# Editing a nanobody against a VapC toxin

The target is a VapC family toxin from a type II toxin-antitoxin system of Algiphilus.

Target sequence: MKALVVDASIIIKWFIVDDEGDREQAVRLRDAIAQERLTALAPGLALYEVGNTLGRRIPEDAPLAMSALQRMPLRLCSPEPEEIERGLTLVREHGVTFYDAVYHAMALHREGQLITADRRYIDRVAATGSATLLADWSPT

The binder is a 116-residue nanobody, starting from this sequence: QVQLQESGGGLVQAGGSLRLSCVASGRSIAEAVMVWFRQAPGKERKFVAAIFLDVIKYAESVKGRFTISRDNAKNTVHLQMNSLKPEDTAVYYCHSYLLGNKPHYWGKGTQVTVSS

Here is the predicted structure of the unmutated complex.
Amino acid sequence: MKALVVDASIIIKWFIVDDEGDREQAVRLRDAIAQERLTALAPGLALYEVGNTLGRRIPEDAPLAMSALQRMPLRLCSPEPEEIERGLTLVREHGVTFYDAVYHAMALHREGQLITADRRYIDRVAATGSATLLADWSPT
Amino acid sequence: QVQLQESGGGLVQAGGSLRLSCVASGRSIAEAVMVWFRQAPGKERKFVAAIFLDVIKYAESVKGRFTISRDNAKNTVHLQMNSLKPEDTAVYYCHSYLLGNKPHYWGKGTQVTVSS
């Protein structure tokens, strides 16, 4: 079945409560992954991006949140050479950073779907496909 | 408004057991950090145990004797206290907060007294 690729913007919502309208989608996605009802991937970069954000935003609680993340059945993967090449193509064609593009490239190469809360990324890559804004995501 | 209500305290002989409960209202505990603290007379509050999602942590002094758990359907956190010692005598407080959120909430406490 199609794998979901989640980026740091999604993972951060699992731990930092905000007032945005997509929180229910974030919680449903987290719970589905935790219960192994979905296969979820991310490049290993995700751990560093999330750790950086949590350490800066919630320094006292960041270790607890990271412990919870590391218990999740989220598969952290190294990008394959073709995924690196696809990511660099996204950078060239859409002016996005490679840090953002590598998540999307992994989804493209593995015939999966990137889930992101980053509307600016989505707006830049809309025609490419295989990327869904969290607010528009549903489990079925 | 979030409210926390502890129960289950009392007097017990050393070696005995007690089960504390903390019922939350005004917010689901499923997303919250839920913590037990205790305060002995004349001392500062000390951490006992915490639960957040699948992560559980204990103070070293209670590891192996106390077990924290939660029942999301009843919006309740429990602290099972076994092999109680006189040094466990304290008021036990339930504490709740969301990560990165400023409001922290405390219950009124429940007295646990362990006699020798």

The site is mostly helical. The target's Phe15, Val17, Ile58, Leu64 and Ala68 offer nonpolar surface, while Arg23, Arg30, Asp61 and Arg71 supply charge. Numbering runs sequentially along each chain, without an antibody scheme.

All structures and binding effects here are computed, and none has been tested by experiment. Each mutant is compared with the template, meaning the best design so far.

1. Introduced into the binder's CDR2, V55E gives a lower predicted affinity. Val55 rests against the target's Leu64, Ser67 and Ala68, whereas the glutamate mutant cannot be placed reliably. A charge is probably unwelcome on this largely nonpolar patch.

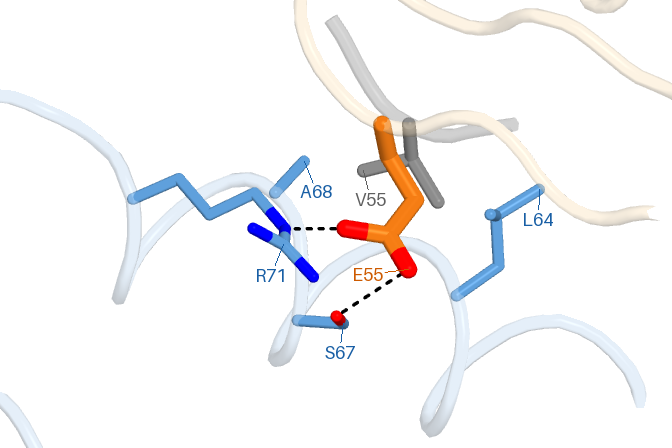
V55E, with the old side chain in gray, the new one in orange, and the target's Leu64, Ser67, Ala68 and Arg71 in blue. Throughout, dashed lines are the polar contacts of just the one model drawn; a bond that most other predictions lack is treated as absent in the text.

2. E31A, in CDR1, is worth a look because it impairs modeled binding. Glu31 forms salt bridges with the target's Arg23 and Arg30. Alanine cannot pair with either, which may explain why the mutant's position on the target is uncertain.

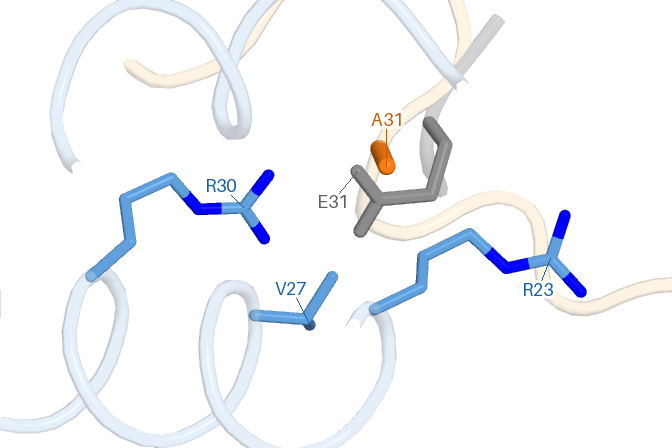
E31A beside the target's Arg23, Val27 and Arg30.

3. For the G100Y mutant, in CDR3, predicted binding strength stays about level. Gly100 only grazes the target's Ile58 and Asp61, while tyrosine lies against Ile16, Arg57 and Ile58 and hydrogen-bonds to Arg57. The binder's Leu99 loses contact with target Ala65, perhaps offsetting the gain. The template keeps glycine.

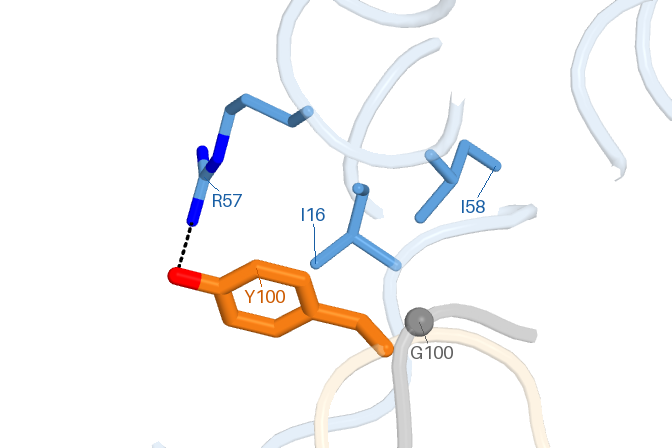
G100Y with the target's Ile16, Arg57 and Ile58.

4. V55D, applied to the template, is expected to yield a looser binder. Valine's fit against the target's Leu64, Ser67 and Ala68 gives way to an uncertain arrangement. Acids of both lengths fare poorly, suggesting that the trouble is charge or lost nonpolar contact.

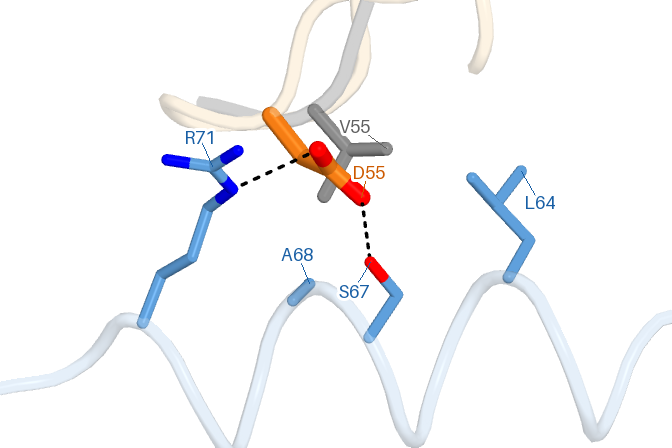
V55D near the target's Leu64, Ser67, Ala68 and Arg71.

5. Following K57S, in CDR2, the complex shows impaired predicted binding. The binder's Lys57 only brushes the target's Leu64 and Ser67, yet the serine mutant has no dependable placement. Such light contacts do not explain the loss.

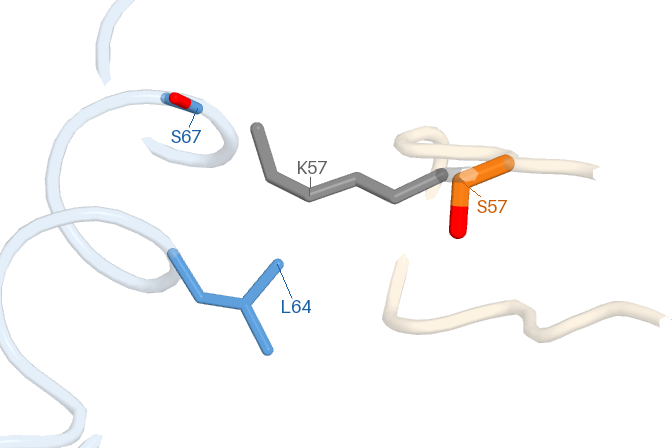
K57S beside the target's Leu64 and Ser67.

6. Introduced into CDR2, F52M gives a sharply reduced computed affinity. Phe52 sits among the target's Phe15, Leu64 and Ala68, and with methionine no clear binding arrangement emerges. Methionine is also hydrophobic, so the flat, rigid ring probably matters.

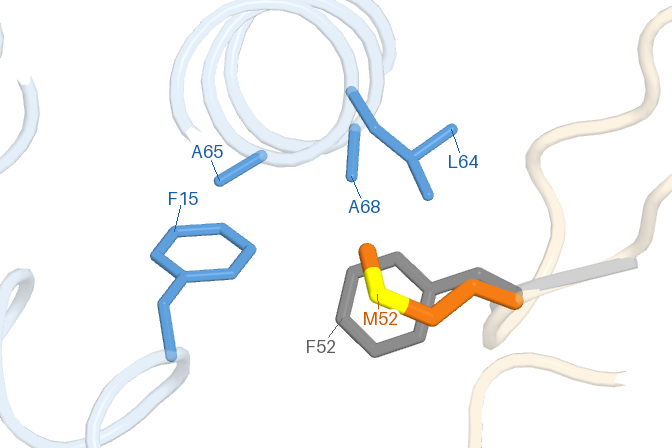
F52M with the target's Phe15, Leu64, Ala65 and Ala68.

7. F52W deserves attention because it greatly impairs predicted binding. Tryptophan keeps an aromatic ring at the position facing the target's Phe15, Leu64 and Ala68, but the modeled complex becomes unreliable. Together with the methionine result, this suggests a space closely fitted to phenylalanine.

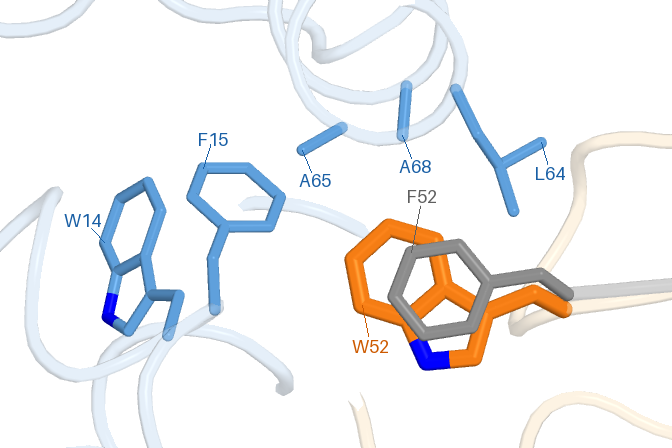
F52W with the target's Trp14, Phe15, Leu64, Ala65 and Ala68.

8. For the E31V mutant, the modeled strength of binding shrinks. Valine cannot reproduce the salt bridges to the target's Arg23 and Arg30, and the binder's placement is in doubt. Nonpolar bulk appears to be no substitute for charge.

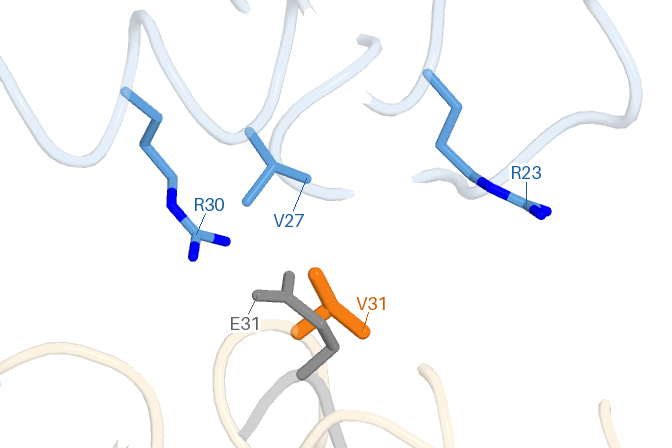
E31V near the target's Arg23, Val27 and Arg30.

9. E31G, applied to the template, yields a binder predicted to be looser. It removes the side chain that pairs with the target's Arg23 and Arg30, leaving no well-defined complex. Added flexibility may contribute, but lost charge is the feature shared with alanine and valine.

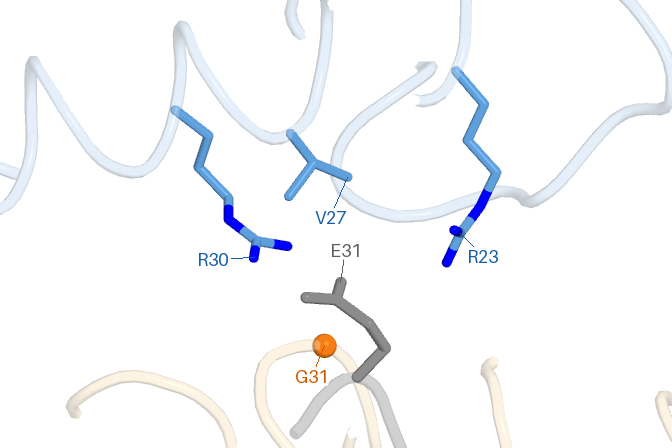
E31G beside the target's Arg23, Val27 and Arg30.

10. Following L99M, in CDR3, the complex shows greatly improved predicted binding. Methionine keeps leucine's contacts with the target's Phe15, Ile58, Asp61 and Ala65, adds Leu64, and forms a backbone-to-backbone hydrogen bond with Val17. Its unbranched side chain may reach farther and let the loop settle against the target. L99M joins the template.

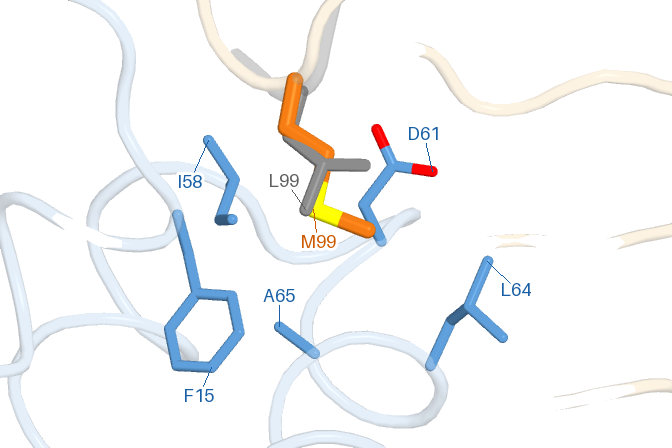
L99M among the target's Phe15, Ile58, Asp61, Leu64 and Ala65.

11. Introduced into CDR3, Y97H gives an improved predicted affinity. Both tyrosine and histidine touch and hydrogen-bond to the target's Asp61, while the binder's Glu31 loses a contact with target Val27. The smaller ring may fit more comfortably, though the contacts do not explain the gain. His97 is carried forward.

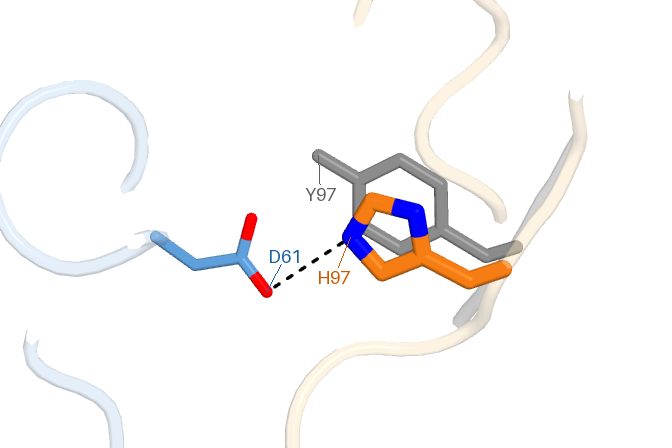
Y97H next to the target's Asp61.

12. L98Y, in CDR3, is worth a look because it hardly moves modeled binding. Tyrosine leans on the target's Val17 as leucine does, while the binder's Lys102 loses its own contact with that valine. The ring finds no new partner, and Leu98 stays.

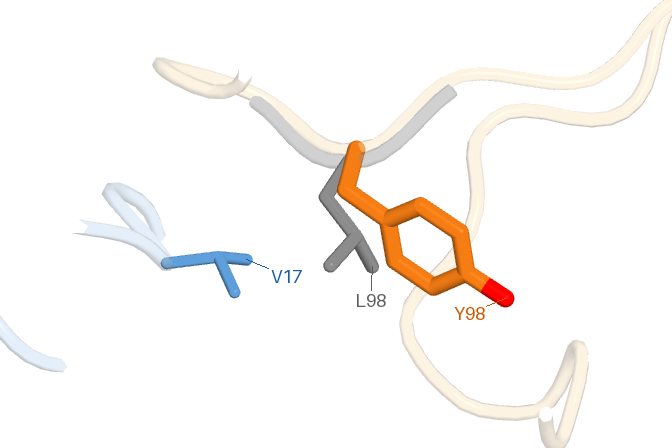
L98Y next to the target's Val17.

13. For the D54W mutant, in CDR2, predicted binding strength grows. In the template, Asp54 touches the target's Arg71 and forms a salt bridge with it. Tryptophan spreads across Arg30, Ala34, Ala68, Arg71 and Met72 and hydrogen-bonds to the backbone of Ala68. The binder's Leu53 and Val55 also gain contacts, with target Phe15 and Arg71 respectively. Broader packing seems to outweigh the lost charge pair, and Trp54 enters the template.

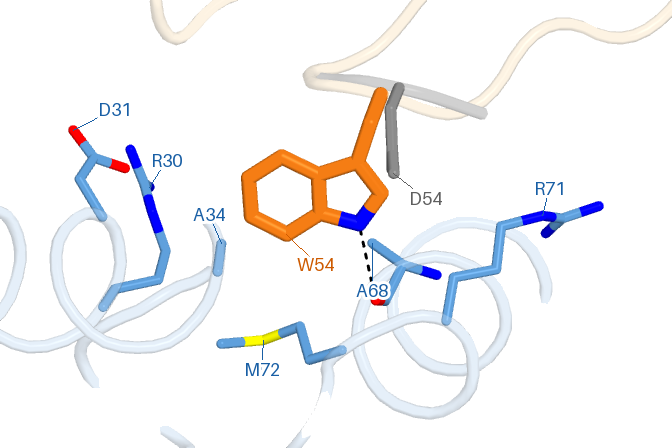
D54W with the target's Arg30, Asp31, Ala34, Ala68, Arg71 and Met72.

14. W54G, applied to this template, is expected to yield a looser binder. Tryptophan's broad contacts and hydrogen bond give way to a faint touch on the target's Arg71, and the binder's Val55 loses contact with that arginine. This supports the idea that the large ring itself is useful.

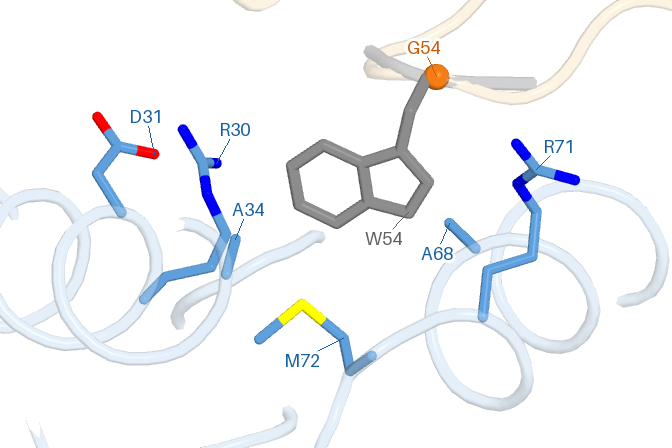
W54G with the target's Arg30, Asp31, Ala34, Ala68, Arg71 and Met72.

15. Following H97M, the complex shows severely impaired computed binding. Methionine still touches the target's Asp61 but lacks the hydrogen bond that both histidine and tyrosine make. That carboxylate probably needs a polar partner.

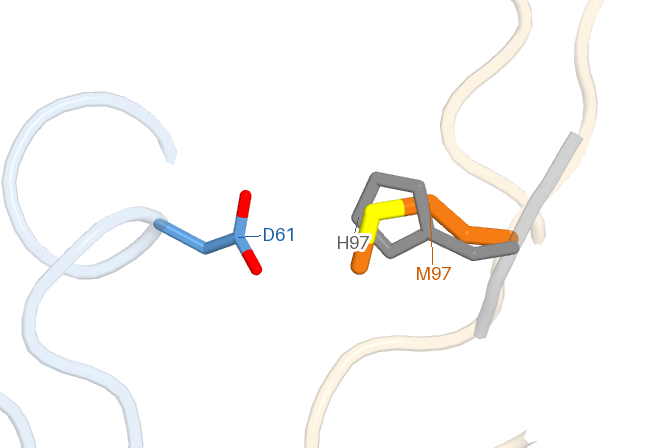
H97M beside the target's Asp61.

16. Introduced into the template, E31L gives a much lower predicted affinity. Leucine rests on the target's Val27 but gives up the salt bridges with Arg23 and Arg30. Even with gains elsewhere, the interface appears to depend on that charge pairing.

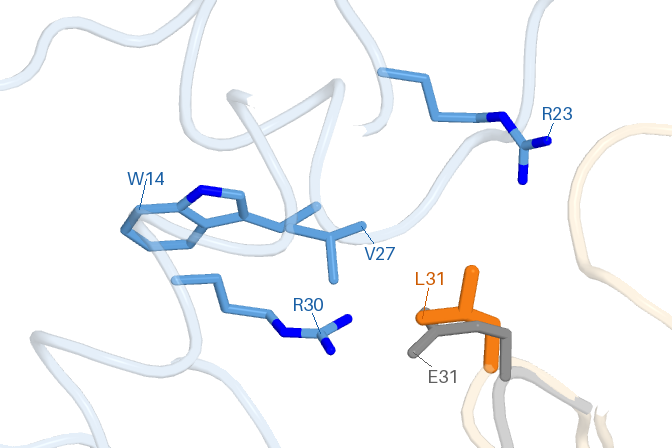
E31L near the target's Trp14, Arg23, Val27 and Arg30.

17. N101P, in CDR3, is of interest because it leaves predicted binding about the same. Asparagine skims the target's Arg57 and Ile58, and proline only skims Val17. Neither seems to contribute much, and the template retains Asn101.

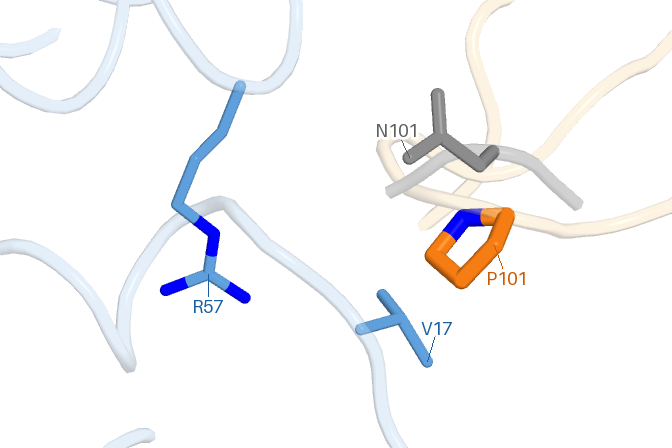
N101P with the target's Val17 and Arg57.

The best design combines L99M, Y97H and D54W, and is predicted to bind far better than the starting nanobody, with a confidently modeled interface.

Final sequence: QVQLQESGGGLVQAGGSLRLSCVASGRSIAEAVMVWFRQAPGKERKFVAAIFLWVIKYAESVKGRFTISRDNAKNTVHLQMNSLKPEDTAVYYCHSHLMGNKPHYWGKGTQVTVSS

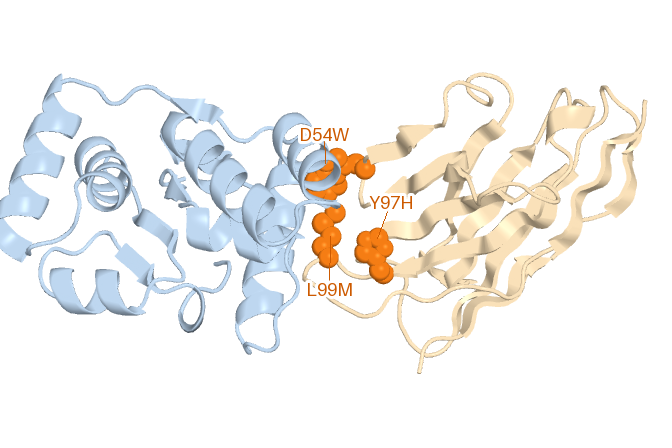
The final complex, with the target in pale blue, the binder in pale orange, and side chains that differ from the start as orange spheres.

The predictions favor a binder with closely fitted hydrophobic side chains: phenylalanine at 52 and methionine at 99 against the target's Phe15 and Leu64, valine at 55, and tryptophan at 54 reaching toward target Ala34 and Met72. They also favor two polar anchors, glutamate at 31 for the target's Arg23 and Arg30, and a hydrogen-bond donor at 97 for its Asp61, with histidine the best of those tried.

The same predictions argue against uncharged residues at binder position 31, acids at 55, methionine or tryptophan at 52, glycine at 54 and methionine at 97. Lysine is preferred to serine at 57, for unclear reasons. The edits tried at 98, 100 and 101 change little, even where they add contacts, so a close match in shape and charge seems to count for more than simply touching more of this target.